The target is the Photosystem II reaction center Psb28 protein of Cyanidioschyzon merolae.

Target sequence: MASIQFIQGVDEDIIPTVRLTRSRDGQTGTAVFRFVQPKLLQQQGEITGMYMIDEEGEIVTREVQAKFVNGQPQIIEALYVMKNAQAWERFMRFMNRYAEAKGLSFQRS

Starting antibody Fv, with each chain numbered sequentially: VH: QVQLVQSGAEVKKPGASVKVSCKASGYTITSHYMHWVRQAPGQGLEWMGRINPDNGGAKYAPRLQDRVTMTRDTSTSTVYMELSSLRSEDTAVYYCAREGHFGFNYWGQGTTVTVSS VL: DVVMTQSPLSLPVTLGQPASISCKSSQSVLDSDGLELLNWFQQRPGQSPRRLIYWASYRASGVPDRFSGSGSGTDFTLKISRVEAEDVGVYYCMQSVEDPFTFGQGTRLEIK

Backbone model:
Amino acid sequence: MASIQFIQGVDEDIIPTVRLTRSRDGQTGTAVFRFVQPKLLQQQGEITGMYMIDEEGEIVTREVQAKFVNGQPQIIEALYVMKNAQAWERFMRFMNRYAEAKGLSFQRS
Amino acid sequence: QVQLVQSGAEVKKPGASVKVSCKASGYTITSHYMHWVRQAPGQGLEWMGRINPDNGGAKYAPRLQDRVTMTRDTSTSTVYMELSSLRSEDTAVYYCAREGHFGFNYWGQGTTVTVSS
Amino acid sequence: DVVMTQSPLSLPVTLGQPASISCKSSQSVLDSDGLELLNWFQQRPGQSPRRLIYWASYRASGVPDRFSGSGSGTDFTLKISRVEAEDVGVYYCMQSVEDPFTFGQGTRLEIK
Repeated sequence: MASIQFIQGVDEDIIPTVRLTRSRDGQTGTAVFRFVQPKLLQQQGEITGMYMIDEEGEIVTREVQAKFVNGQPQIIEALYVMKNAQAWERFMRFMNRYAEAKGLSFQRS
Repeated sequence: QVQLVQSGAEVKKPGASVKVSCKASGYTITSHYMHWVRQAPGQGLEWMGRINPDNGGAKYAPRLQDRVTMTRDTSTSTVYMELSSLRSEDTAVYYCAREGHFGFNYWGQGTTVTVSS
Repeated sequence: DVVMTQSPLSLPVTLGQPASISCKSSQSVLDSDGLELLNWFQQRPGQSPRRLIYWASYRASGVPDRFSGSGSGTDFTLKISRVEAEDVGVYYCMQSVEDPFTFGQGTRLEIK
């Protein structure tokens, strides 16, 4: 039952692309989420963060930005910074659940 | 409820071609790469290549590049692998496998292709 | 091509005892994002392969916790803490850092 919400109580149905980066010593990492044309761009409500919710609770990032394509807000990008290995491992448990629940793909360059 | 169902067993003569299908259900096939992996009798696994079903772009293992073609039909949610100029060493079980964010998370049931004279 | 070398190729194990399988790559499987793109699959007799471990050490959904993966760079290990009868089969490592994707030769696990 893993989900992502921008508005509390409202699941985001658009499945993002996710790029994970981990430091060489494994002590830090980042995740960049990109949502193309998410439903929230059409909704009224203040975006205060991105909430990653599963059976263990929630993970929150406030680093959320709208990105414009051809002058229109088409993309929401969220950055989650993991400052220690415990945060990385907690996030990986969420990601494993979310990827299975939502069918997250791997994008190759 | 993702499911990959492959076409039935094939018996071919050397020099012929075979086209194996892999029908996907439970997701939108354009969202994930599809790989093909084969296994000769009593042998290990060999990666053959992958296709991006969204645009039809494919990448093939160099050993097979001249003989393999991967295609898709998004209207039927099906990907195909065609291997031409068959040889006896192409006798194998052929698998499709979907690439999720964390590796090959679903595999077809396999299609036995036997090449014999 | 990245060569993946497994050892042992045959692994008879007493039920309830641990098992350990080594996989060595001819070059690093670390990608540009710092991720170890090393995968482990299990193939039971007569079945398709199934995913066990991704990114060297992360257990796939539905895989029992007696399975664990470890290692980095070029040296990787799959461990089964207590072998059960259902664990009989062939285990493969695979690198997915560069094309062509390549598998180890397989390790056949049998109950003795």

All structures and binding effects described here are computed predictions, not measurements.

Q: Light Leu35 rests against target Trp88, and light Phe101 against target Arg108. Estimate whether light Leu35Tyr + light Phe101Asp improves, impairs, or maintains binding.

A: Likely impairs, and severely, so the starting antibody remains the working design. The variant cannot be placed reliably on the target, leaving no new contacts to examine. Tyrosine may crowd its site, or aspartate may sacrifice useful aromatic packing, but the two effects cannot be separated.

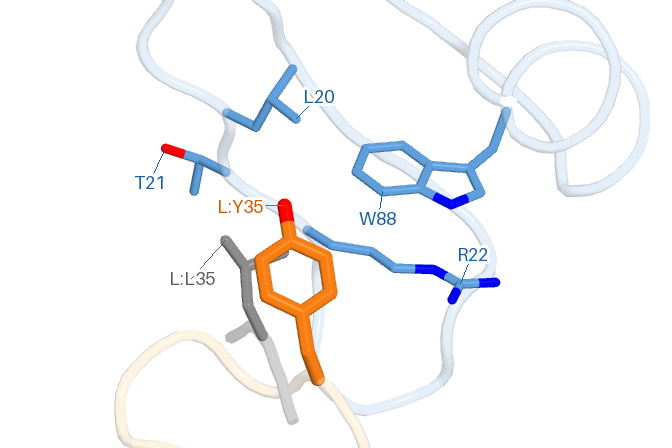
Light Leu35Tyr is shown with the old side chain gray, the new one orange, and target Leu20, Thr21, Arg22 and Trp88 blue. The close-ups each come from a single predicted structure, whose polar contacts are dashed; the text goes by what most predictions agree on, which may be fewer bonds.

Q: Heavy Tyr33 lies against target Arg108 and hydrogen-bonds to its backbone. What happens to predicted binding with heavy Tyr33Trp?

A: It probably gets weaker, and tyrosine stays. Tryptophan keeps both contacts and also touches target Gln107, which gains hydrogen bonds to the backbones of heavy Thr30 and Ser31. These added contacts do not explain the apparent decline.

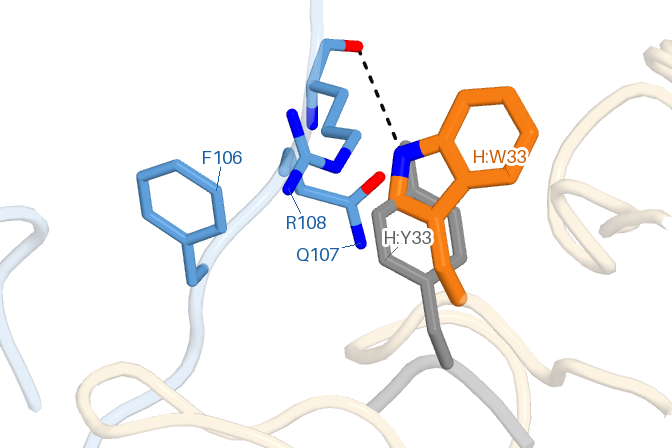
Heavy Tyr33Trp is shown with target Phe106, Gln107 and Arg108.

Q: Light Ser61, in CDR-L2, touches Glu100 on a target helix. Would light Ser61Tyr strengthen the antibody's grip?

A: Yes, it is predicted to, and this variant becomes the working design. Tyrosine still meets target Glu100, and the backbone of light Arg59 gains a hydrogen bond to target Asn96. The larger ring may cover more of the helix and help seat the loop against it.

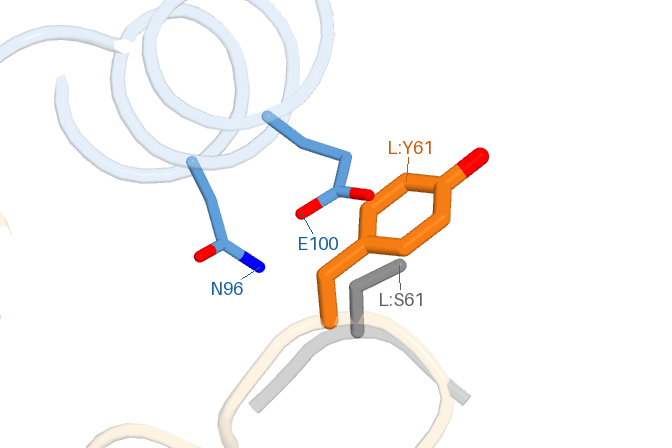
Light Ser61Tyr is shown with target Asn96 and Glu100.

Q: Light Asp33, in CDR-L1, forms a salt bridge with target Arg19 and a backbone-to-backbone hydrogen bond with target Arg22. What's the likely effect of light Asp33Asn?

A: Likely no real change, so the working design stands. Asparagine keeps the backbone bond and replaces the salt bridge with a hydrogen bond. Elsewhere, light Tyr58 loses a hydrogen bond to target Arg22, and target Asn96 loses its packing with light Tyr54 and its bond to light Arg59. The charge seems dispensable, perhaps because a salt bridge often barely repays the cost of displacing water.

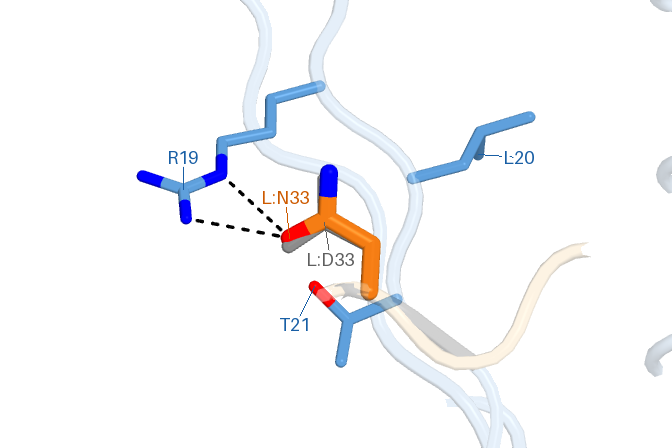
Light Asp33Asn is shown with target Arg19, Leu20 and Thr21.

Q: Heavy Tyr33 contacts target Arg108, and light Tyr61 leans on target Glu100. Pick the word for the expected binding of heavy Tyr33Asp + light Tyr61Ser: stronger or weaker?

A: Weaker in the prediction, so both tyrosines remain. Serine only grazes target Asn96 and Glu100. Aspartate touches target Gln107 and bonds to the backbones of target Phe106 and Arg108, but forms no salt bridge. Nearby heavy residues trade hydrogen bonds with target Gly103, Leu104 and Ser105 for ones with Phe106 and Gln107. Undoing the favorable light Tyr61 probably contributes, and this rearrangement may too.

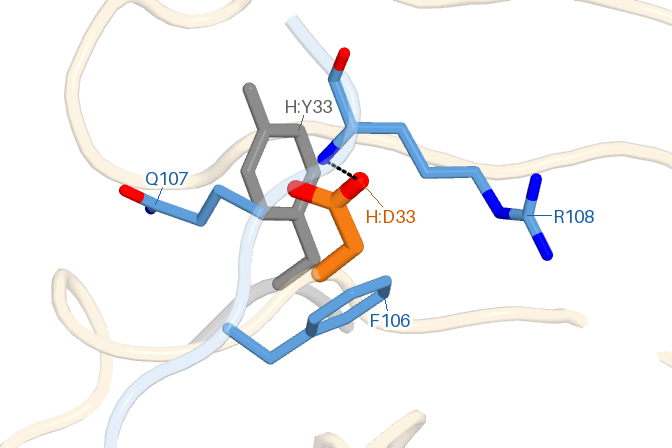
Heavy Tyr33Asp is shown with target Phe106, Gln107 and Arg108.

Q: Light Arg59 hydrogen-bonds to target Asn96 through its own backbone. Does the light Arg59Tyr variant bind less well than the working design?

A: Yes, it is predicted to bind far less well, and it is dropped. No dependable bound structure emerges, so the cause is uncertain. Tyrosine could in principle make the same backbone bond, which suggests that the arginine side chain matters indirectly, perhaps through loop shape or charge.

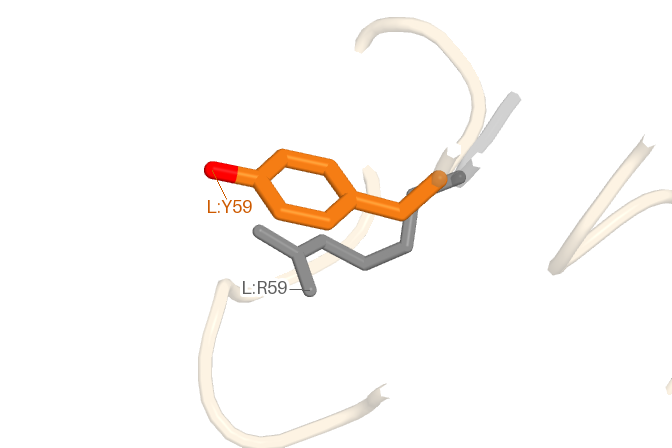
Light Arg59Tyr is shown, with no target residue near enough to draw.

Q: Light Asp33 pairs with target Arg19 and the backbone of target Arg22, while light Ala56 has no consistent target contact. Estimate whether light Asp33Asn + light Ala56Gly improves, impairs, or maintains binding.

A: Likely maintains, and the working design is unchanged. Asparagine holds only the backbone bond, and glycine finds no steady partner. Light Tyr54 loses its packing against target Asn96, while the heavy chain gains contacts with target Gly103, Leu20 and Glu100. Again the salt bridge appears to add little.

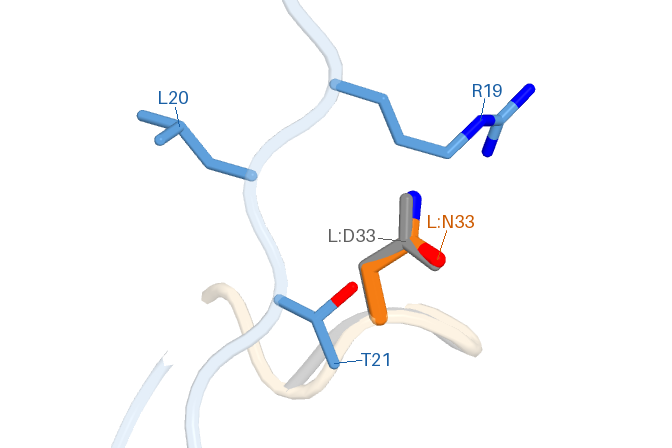
Light Asp33Asn is shown beside target Arg19, Leu20 and Thr21.

Q: Heavy His101, in CDR-H3, touches target Leu104 and Ser105 and hydrogen-bonds to the backbones of target Val18 and Leu104. Light Asp33 still bridges to target Arg19. What happens to predicted binding with heavy His101Phe + light Asp33Asn?

A: It improves slightly, and both mutations enter the working design. Phenylalanine gives up the bond to target Val18, keeps the other contacts, and adds packing against target Val18, Leu20 and Met95. Asparagine retains only its backbone bond to target Arg22. Since light Asp33Asn alone is about neutral, the gain probably comes from matching a nonpolar ring to a hydrophobic patch.

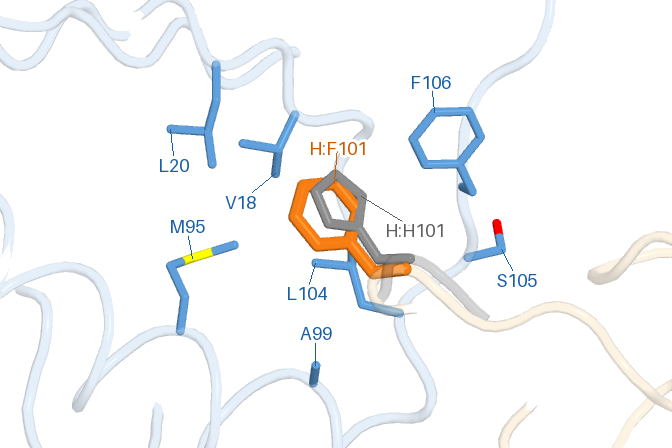
Heavy His101Phe is shown with target Val18, Leu20, Met95, Ala99, Leu104, Ser105 and Phe106.

Q: Heavy Tyr33 rests on target Arg108. Light Tyr58 hydrogen-bonds to target Trp88 and Glu89 and lies against target Glu89 and Met92. Would heavy Tyr33Trp + light Tyr58Gln strengthen the grip?

A: No, the modelled grip weakens, and neither mutation is kept. Tryptophan still meets target Arg108. Glutamine bonds to target Glu89 and touches Met92, but loses the Trp88 bond and the Glu89 packing, although light Tyr61 now reaches target Asn96. A flexible amide may be a poor substitute for the ring, but heavy Tyr33Trp is probably unfavorable alone and could share the blame.

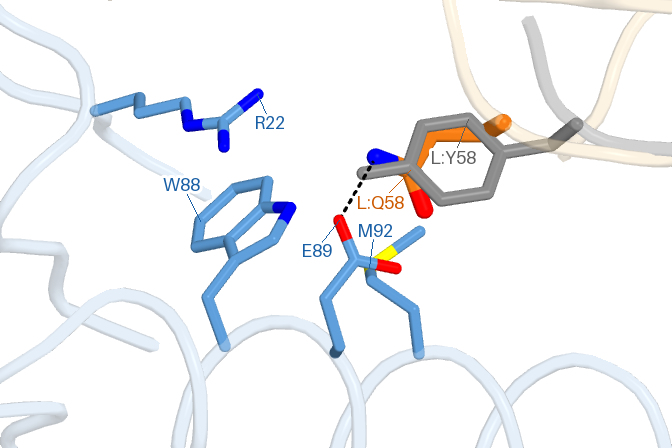
Light Tyr58Gln is shown with target Arg22, Trp88, Glu89 and Met92.

Q: Heavy Tyr33 sits against target Arg108, and light Asn33 shares a backbone bond with target Arg22. What's the likely effect of heavy Tyr33Asp + light Asn33Asp?

A: Likely a loss in binding, so the variant is set aside. Light Asp33 restores the salt bridge to target Arg19. Heavy Asp33 again contacts target Phe106, Gln107 and Arg108 without pairing charges, while heavy Ser31 and His32 switch hydrogen-bond partners. Because the light-chain exchange makes little difference in earlier variants, the heavy-chain mutation is the likelier cause.

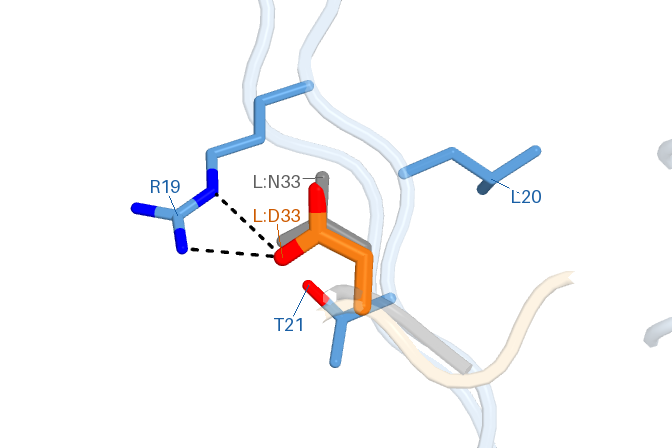
Light Asn33Asp is shown with target Arg19, Leu20 and Thr21.

Q: Heavy Tyr33, in CDR-H1, offers target Arg108 an uncharged ring to lie against. Pick the word for the expected binding of heavy Tyr33Glu: stronger or weaker?

A: Stronger in the prediction, and this becomes the working design. Glutamate forms a salt bridge with target Arg108, which also pairs with heavy Glu99. One carbon longer than aspartate, it may reach the positive charge without disturbing the neighboring hydrogen bonds.

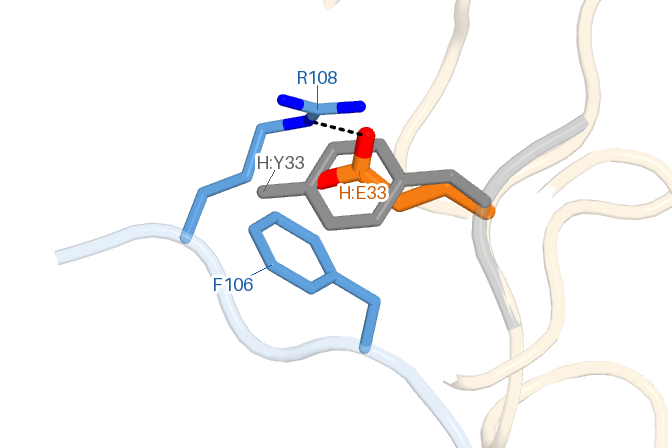
Heavy Tyr33Glu is shown with target Phe106 and Arg108.

Q: Heavy Arg50 touches target Arg108 despite their like charges. Heavy Glu99 forms a salt bridge with that target arginine and contacts target Phe106. Does heavy Arg50Gln + heavy Glu99Gln bind less well than the working design?

A: Yes, it is computed to bind less well and is not adopted. Heavy Gln50 hydrogen-bonds to target Arg108, and heavy Gln99 still touches target Phe106. However, target Arg108 loses both salt bridges, including the one to heavy Glu33, and now lies near the positive heavy Lys59. The lost charge pairs plausibly outweigh any relief from repulsion, though neither mutation is tested alone.

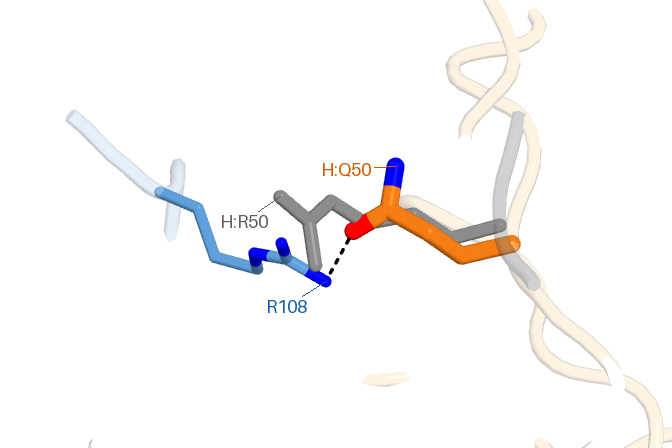
Heavy Arg50Gln is shown with target Arg108.

Q: Heavy Glu33 pairs with target Arg108, and light Tyr61 covers target Glu100. Estimate whether heavy Glu33Asp + light Tyr61Ser improves, impairs, or maintains binding.

A: Likely impairs, so the working design stays. Here aspartate does make the salt bridge. Serine hydrogen-bonds to target Glu100, while heavy Tyr106 loses its bond to that residue. Losing the light Tyr61 ring is a plausible cause, given its earlier benefit, but a cost from the shorter acid cannot be excluded.

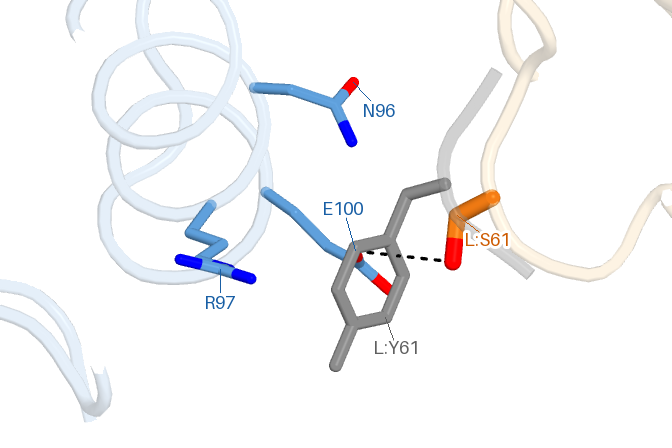
Light Tyr61Ser is shown with target Asn96, Arg97 and Glu100.

Q: Heavy Phe101 nestles among target Val18, Leu20, Met95, Leu104 and Ser105, and heavy Phe102 against target Met92, Met95 and Ala99. What happens to predicted binding with heavy Phe101Met + heavy Phe102Leu?

A: It gets weaker, and both phenylalanines remain. Methionine reaches target Val18, Leu20, Leu104 and Phe106 but lacks the backbone bond to Leu104, and leucine merely brushes the target helix. Hydrogen bonds from CDR-H1 shift, and heavy Glu33 loses its salt bridge. Hydrophobicity alone seems insufficient, with the bulk or flat shape of one or both rings probably mattering too.

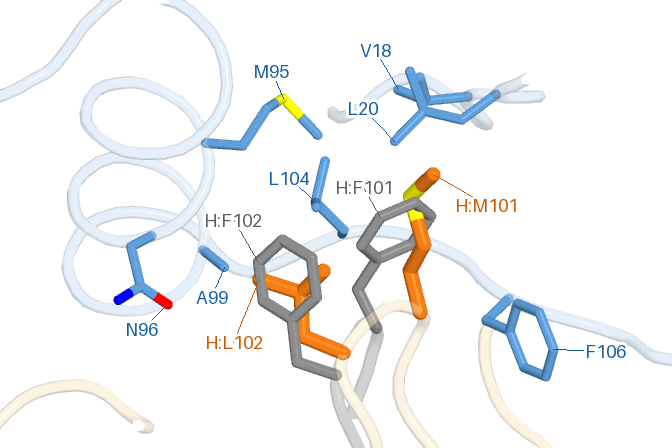
Heavy Phe101Met + heavy Phe102Leu is shown with target Val18, Leu20, Met95, Asn96, Ala99, Leu104 and Phe106.

The best design overall carries heavy Tyr33Glu + heavy His101Phe + light Asp33Asn + light Ser61Tyr. It is predicted to bind far better than the starting antibody, and its interface is modelled with confidence.

Final sequence: VH: QVQLVQSGAEVKKPGASVKVSCKASGYTITSHEMHWVRQAPGQGLEWMGRINPDNGGAKYAPRLQDRVTMTRDTSTSTVYMELSSLRSEDTAVYYCAREGFFGFNYWGQGTTVTVSS VL: DVVMTQSPLSLPVTLGQPASISCKSSQSVLDSNGLELLNWFQQRPGQSPRRLIYWASYRAYGVPDRFSGSGSGTDFTLKISRVEAEDVGVYYCMQSVEDPFTFGQGTRLEIK

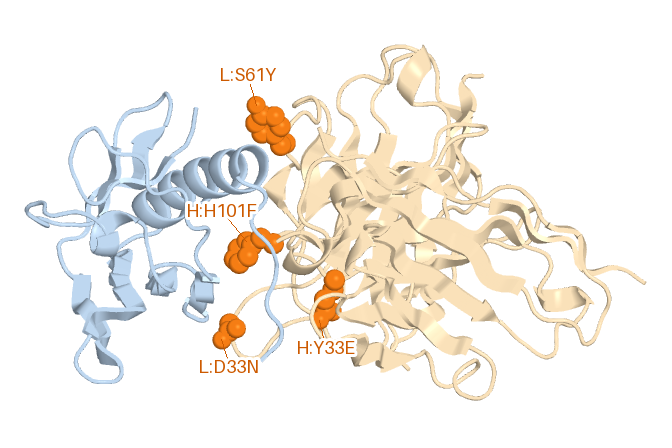
The final complex is shown with the target pale blue, the antibody pale orange, and the side chains that differ from the start as orange spheres.

The predictions favor aromatic rings on the target's hydrophobic surface around Val18, Leu20, Met92, Met95 and Leu104, supplied by heavy Phe101, heavy Phe102 and light Trp55. Along the target helix, they favor tyrosine at light 61 against Glu100. The best design also retains light Tyr58 and Tyr54, which hydrogen-bond to target Trp88, Glu89 and Asn96. At target Arg108, they favor negative charge, from glutamates at heavy 33 and 99. Light 33 accepts either aspartate or asparagine, both of which keep the backbone bond to target Arg22.

The predictions argue against tyrosine at light 59, against light Leu35Tyr + light Phe101Asp, and against exchanging both CDR-H3 phenylalanines for smaller nonpolar residues. Tryptophan and aspartate look like poorer choices at heavy 33, although aspartate is never tested alone. Extra contacts do not by themselves improve predicted binding, and the favored design preserves the heavy chain's hydrogen bonds to the target loop from Gly103 to Ser105.